# Interface replacements in a nanobody designed against glycine cleavage system H protein

The starting design was a 114-residue nanobody modelled against the glycine cleavage system H protein of Betaproteobacteria. All structures and outcomes described here are predictions from a structural model, plausible but not verified by experiment.

Target sequence: MSTPNTLIYTPEHLWIKPIGENIYEIGITDYAQNLLGDIVFVELPVLQSQISKNIAFGVVESVKTASDLIGPLNGEVIEINPNIQKSPELINDKPYENWICKISSQDDMENKELFLDASRYDELTR

Starting nanobody: QVQLQESGGGLVQAGGSLRLSCAASGSDFSNALMGWYRQAPGKQREFVAISGRVATYYAGSVKGRFTISRDNAKNTVYLQMNSLEPEDTAVYYCNVIPGMTRYWGQGTQVTVSA

Residues are numbered sequentially along each chain, not by an antibody scheme. In CDR1, Asn31 rested on target Leu35, and Leu33 on target Pro11 and Leu124. In CDR2, Ile50 met target Pro11, Leu114 and Leu124, while Ala55 and Tyr57 lay along the target's C-terminal helix. In CDR3, Ile97 and Arg102 contacted target Glu12, and Met100 sat among target His13, Ile28, Ala32, Leu36 and Ser67. Framework Glu46 and Phe47 engaged target Lys112.

## The CDR loops around target Pro11 and Leu124

The first candidate, Leu33→Phe with Arg53→Leu, had far lower predicted affinity than the starting design. It could not be placed reliably on the target. Binder Arg53 had only grazed the surface, whereas Leu33 had fitted against target Pro11 and Leu124, where a ring may be too bulky.

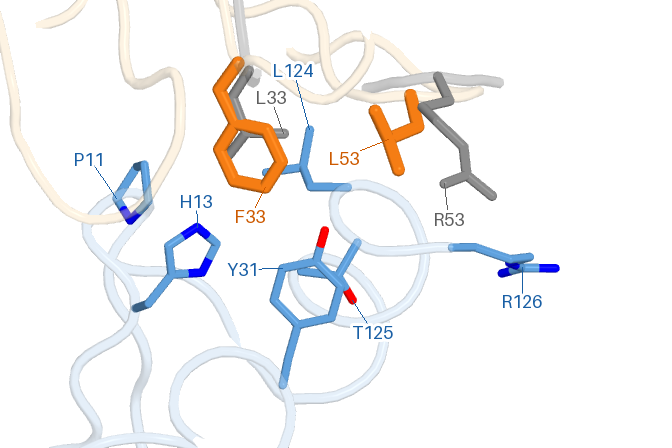
Leu33→Phe and Arg53→Leu near target Pro11, Leu124 and Arg126, with old side chains gray, new ones orange and target residues blue. Only one of the repeated predictions is pictured each time, with dashes for its possible hydrogen bonds; the description keeps to bonds found in a majority of the models.

Together, Gly52→Asp, Tyr57→Ala and Arg102→His were predicted to be severely damaging. No dependable pose emerged. Alanine could not reproduce the tyrosine's hydrogen bond to target Glu123, and a mostly neutral histidine would probably forfeit the arginine's salt bridges with target Glu12 and Glu113.

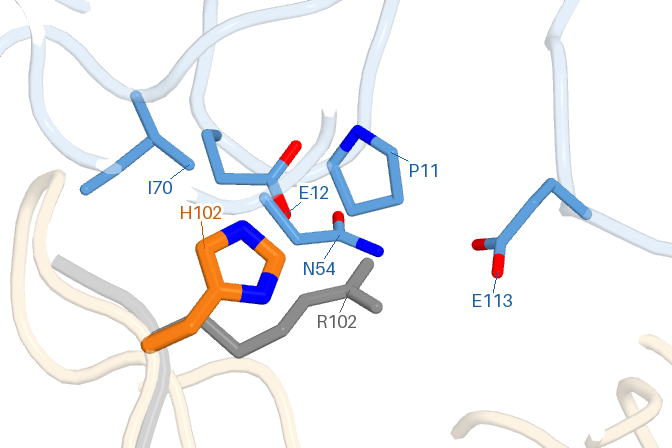
Arg102→His, overlaid on the earlier pose, near target Glu12 and Glu113.

Combining Gly52→Tyr, Ala55→Gly and Tyr57→Phe made predicted affinity fall steeply. The binding mode became uncertain. The replacements removed a methyl and a hydroxyl from residues touching target Glu123, and added a large ring near target Leu124, any of which might have contributed.

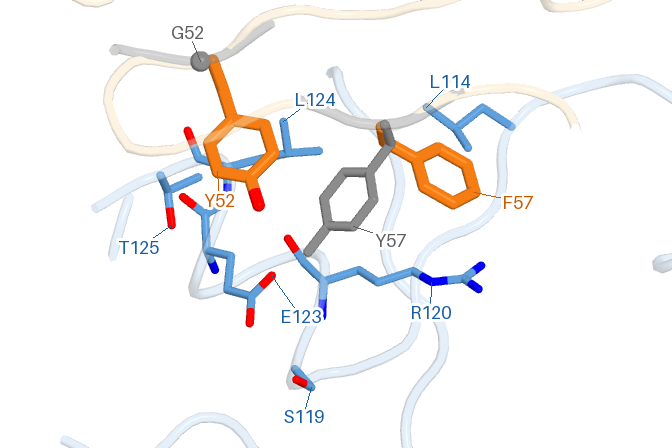
Tyr57→Phe and Gly52→Tyr, overlaid on the earlier pose, near target Arg120, Glu123 and Leu124.

Arg53→Ser with Gly99→Pro was computed to be highly unfavorable. Both original residues had made only marginal contact, the glycine with target His13, yet no clear pose remained. The contacts did not explain this, although proline may have distorted CDR3.

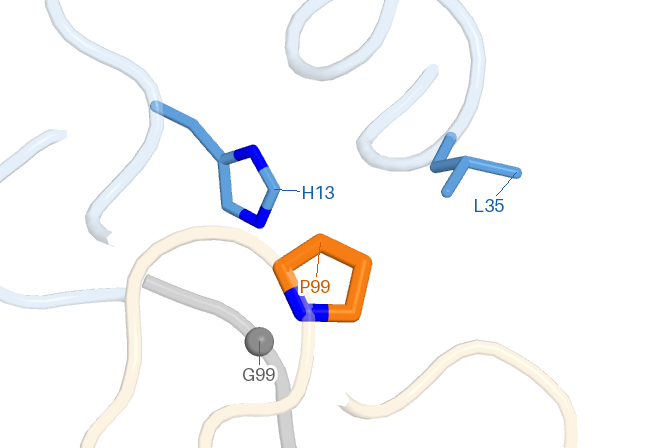
Gly99→Pro near target His13 and Leu35.

The candidate carrying Ser51→Leu and Tyr57→Gln was expected to be a much weaker binder. Its placement was unresolved. It lacked the ring that had covered target Arg120, Glu123 and Leu124, and leucine may have crowded a position where serine had merely brushed the helix.

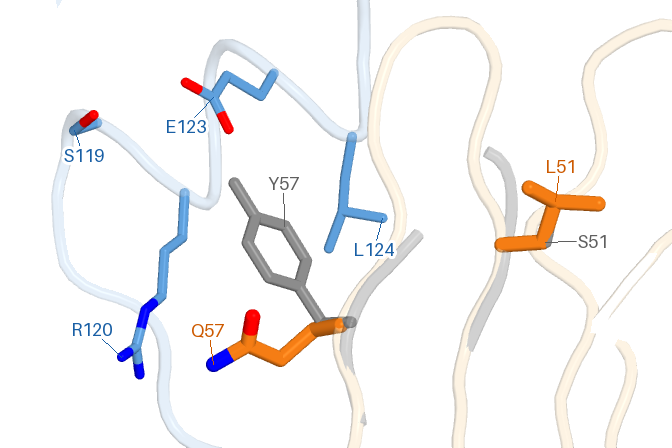
Tyr57→Gln and Ser51→Leu, overlaid on the earlier pose, near target Arg120, Glu123 and Leu124.

With Leu33→Lys, Gly52→Val and Ile97→Met, predicted affinity was far lower, and the starting design remained the current lead. No reliable complex was obtained. Binder Leu33 and Ile97 had both leaned on target Pro11, a nonpolar surface probably ill suited to lysine's charge.

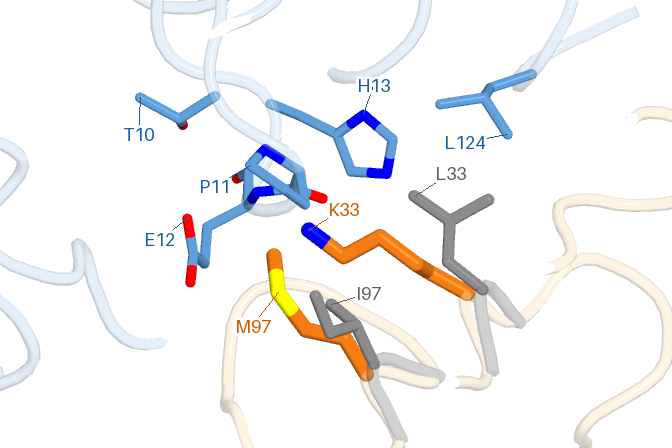
Leu33→Lys and Ile97→Met, overlaid on the earlier pose, near target Pro11, Glu12 and Leu124.

Arg53→Lys with Tyr57→Leu was predicted to be advantageous, and this candidate became the current lead. Binder Lys53 stayed peripheral, while Leu57 packed only against target Leu124, giving up the hydrogen bond to target Glu123. Elsewhere, binder Met100 gained contacts with target Leu14 and Leu69, so the benefit may have come from a reseating of CDR3.

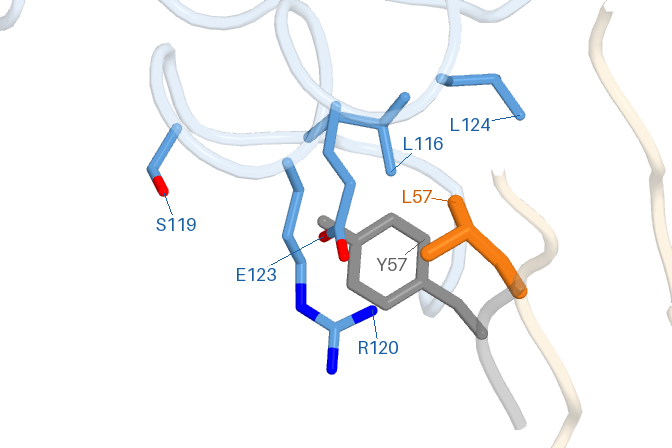
Tyr57→Leu near target Arg120, Glu123 and Leu124.

Predicted affinity fell sharply when Ile50→Lys, Gly52→Ala and Thr101→Asn were added. The candidate had no well-defined pose. In the current lead, Ile50 had touched target Leu124, and Thr101 had hydrogen-bonded to the backbone of target Asp68. Burying a charge or disturbing that bond could account for the loss.

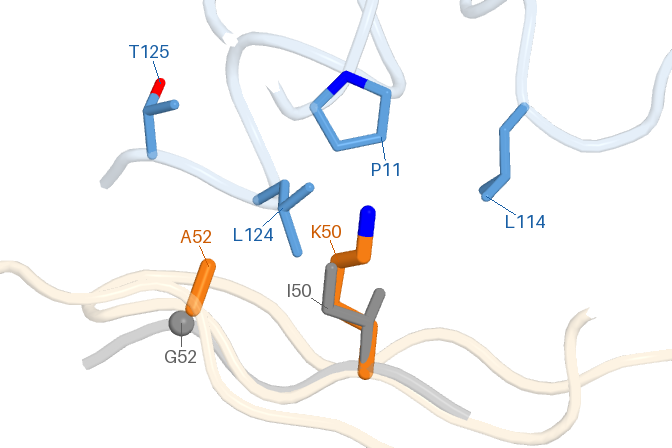
Ile50→Lys and Gly52→Ala, overlaid on the earlier pose, near target Pro11, Leu114 and Leu124.

## The CDR3 pocket and its surroundings

The set Lys53→Trp, Ala59→Asn and Ile97→Leu was computed to be strongly unfavorable. Binder positions 53 and 59 remained marginal, while Leu97 kept target Glu12 but lost target Pro11. Binder Met100 exchanged target Leu14 and Leu69 for Leu36, and binder Thr101 stopped packing against target Asp68. A new contact between binder Leu57 and target Leu116 apparently did not compensate.

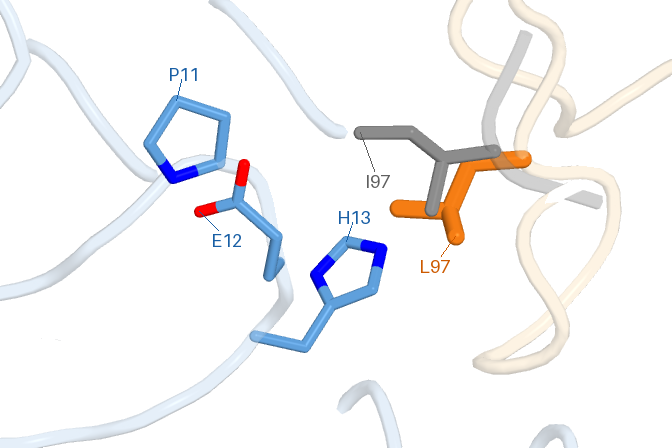
Ile97→Leu near target Pro11, Glu12 and His13.

Met100→Ile with Thr101→Arg gave much lower predicted affinity. Isoleucine touched target Leu36 but missed Leu14, Ile28 and Leu69, suggesting that the pocket suits a longer, unbranched side chain. The backbone hydrogen bond to target Ser67 also disappeared. Arginine lost the threonine's bond to target Asp68, and binder Asn31 no longer rested on target Leu35.

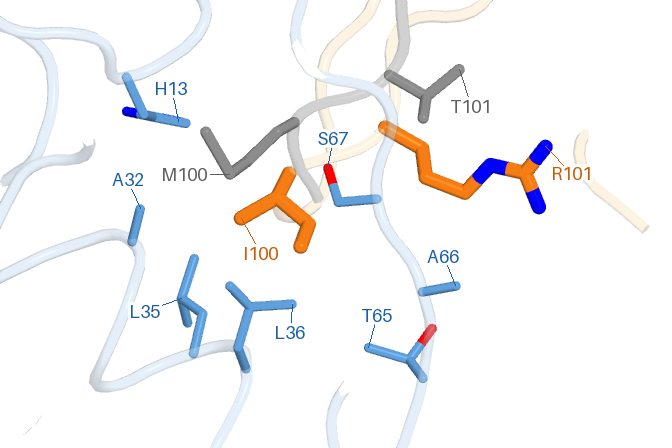
Met100→Ile and Thr101→Arg near target His13, Ala32, Leu36 and Ser67.

A far weaker binder was expected from Asn31→Thr with Leu33→Tyr. The original residues had contacted target Leu35, Pro11 and Leu124, but the candidate could not be positioned with confidence. This again suggested limited room for a ring at binder position 33, although neither aromatic replacement was tested alone.

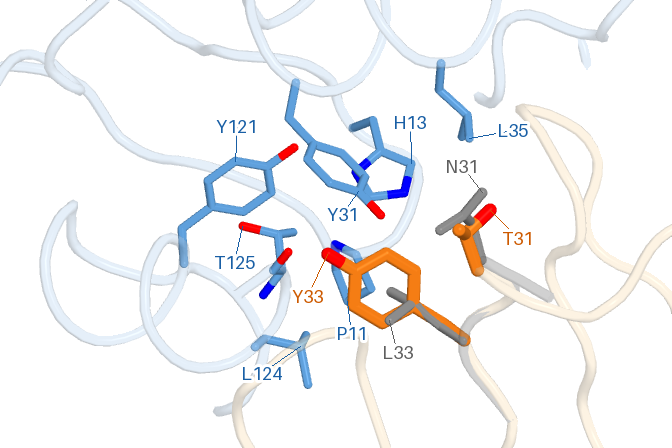
Leu33→Tyr and Asn31→Thr, overlaid on the earlier pose, near target Pro11, Leu35 and Leu124.

## The target's helices and adjoining loops

Lys53→Asp, Ala55→Arg and Thr101→Leu were jointly predicted to be very damaging. No trustworthy pose was found. Arginine may not have fitted where alanine had met target Glu123, despite the complementary charge, and leucine lacked the hydroxyl that threonine could offer to the backbone of target Asp68.

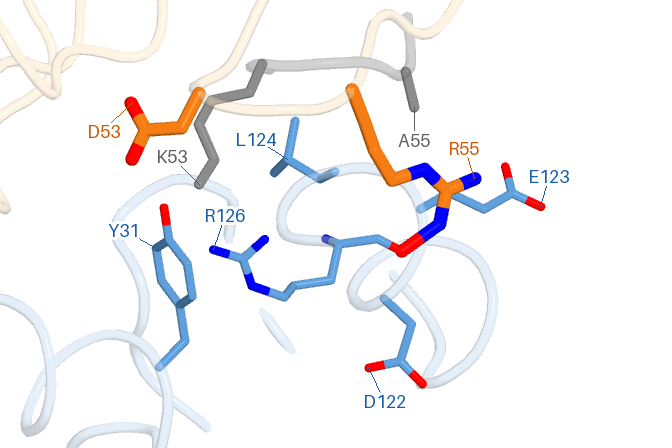
Ala55→Arg and Lys53→Asp near target Asp122, Glu123 and Arg126.

Predicted affinity rose with Ile50→Met, Leu57→Glu and Arg102→Asn, and all three were carried forward. Binder Met50 reached target Pro11 and Leu114 as well as Leu124, covering more of the hydrophobic patch. Binder Glu57 lay against target Leu116, Arg120 and Leu124 and formed a salt bridge with the arginine. Binder Asn102 held target Glu12 by a hydrogen bond instead of a salt bridge, while binder Met100 lost target Leu69. The individual contributions could not be separated.

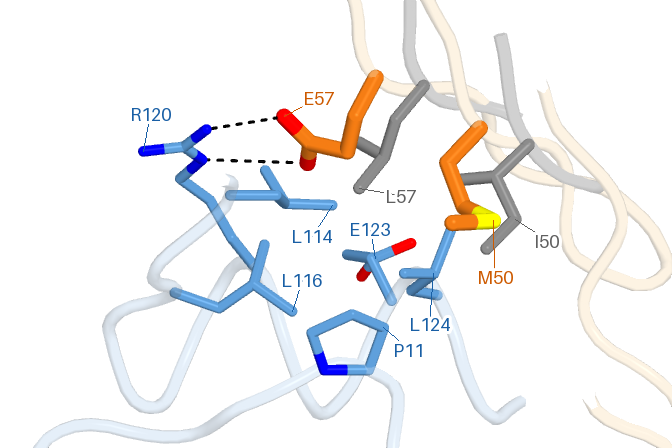
Leu57→Glu and Ile50→Met near target Pro11, Leu114, Arg120 and Leu124.

Relative to the current lead, Ala55→Pro, Glu57→Gln and Gly99→Lys were computed to be highly unfavorable. The pose became indeterminate. Neutral glutamine could not keep the salt bridge to target Arg120, proline may have strained CDR2, and lysine brought a charge near the nonpolar target Leu35.

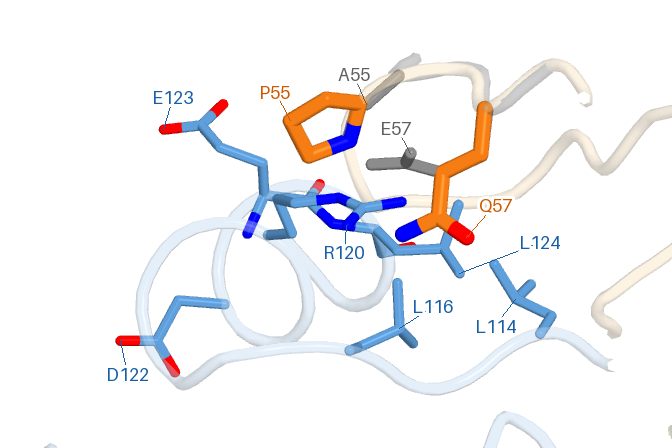
Glu57→Gln and Ala55→Pro, overlaid on the earlier pose, near target Arg120 and Glu123.

Leu33→Ala alone lowered predicted affinity greatly. No convincing pose survived. Alanine was presumably too short to bridge target Pro11 and Leu124, and this single replacement gave direct evidence that the modelled interface depended on the leucine.

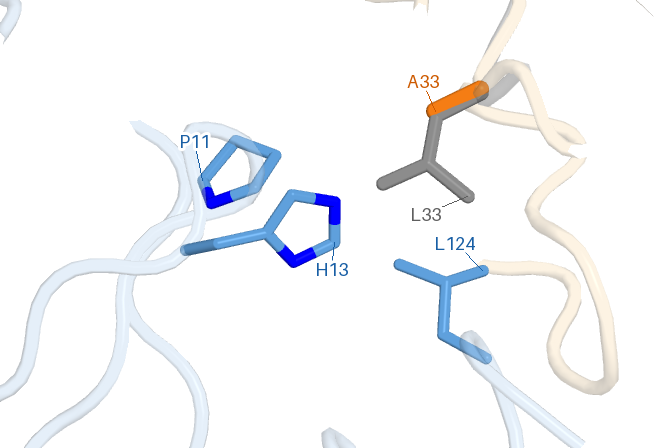
Leu33→Ala, overlaid on the earlier pose, near target Pro11, His13 and Leu124.

The Gly99→Leu candidate was expected to be a stronger binder and became the current lead. Glycine had only skimmed target His13, Leu35 and Ser67. Leucine packed against target Leu35 and Leu36 and made a backbone hydrogen bond to target His13, probably helping by covering underused hydrophobic surface.

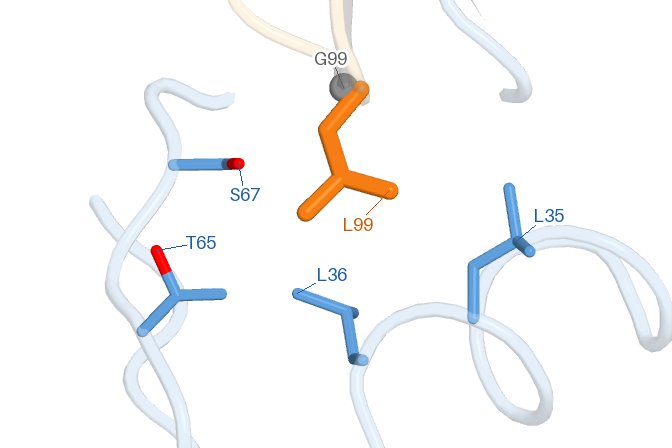
Gly99→Leu near target Leu35, Leu36 and Ser67.

## The interface as a whole

The best design carried Ile50→Met, Arg53→Lys, Tyr57→Glu, Gly99→Leu and Arg102→Asn, and its predicted affinity was far higher than that of the starting design. Its interface was modelled with confidence.

Final nanobody: QVQLQESGGGLVQAGGSLRLSCAASGSDFSNALMGWYRQAPGKQREFVAMSGKVATEYAGSVKGRFTISRDNAKNTVYLQMNSLEPEDTAVYYCNVIPLMTNYWGQGTQVTVSA

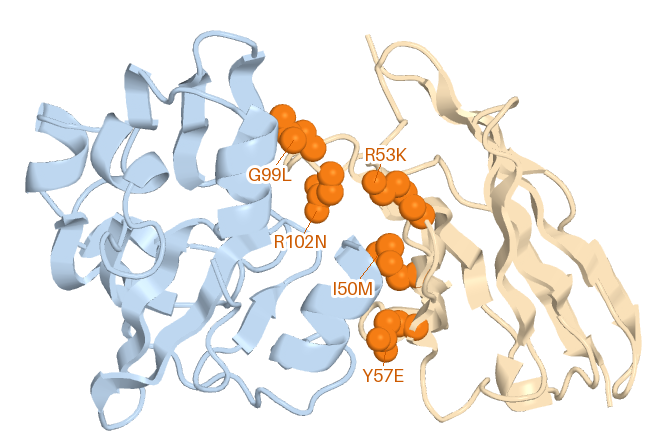
The final complex, with the target pale blue, the binder pale orange and side chains that differ from the start as orange spheres.

The predictions favored a binder that covered two hydrophobic regions with nonaromatic, nonpolar side chains. Binder Leu33, Met50 and Ile97 shared the patch formed by target Pro11, Leu114 and Leu124. At the second region, binder Leu99 covered target Leu35 and Leu36, and the flexible Met100 reached target Ile28 and Ala32.

Around these, the favored design matched the target's polar groups: an acid at binder position 57 for Arg120, threonine at 101 for the Asp68 backbone, and a hydrogen-bond donor at 102 for Glu12. The framework contacts with target Lys112 persisted but were never varied.

The predictions argued most directly against shrinking binder Leu33. On the less certain evidence of combined replacements, they also disfavored rings at binder position 33, lysine at 33, 50 or 99, proline at 55 or 99, and any tested replacement of Gly52, Ala55, Ile97, Met100 or Thr101.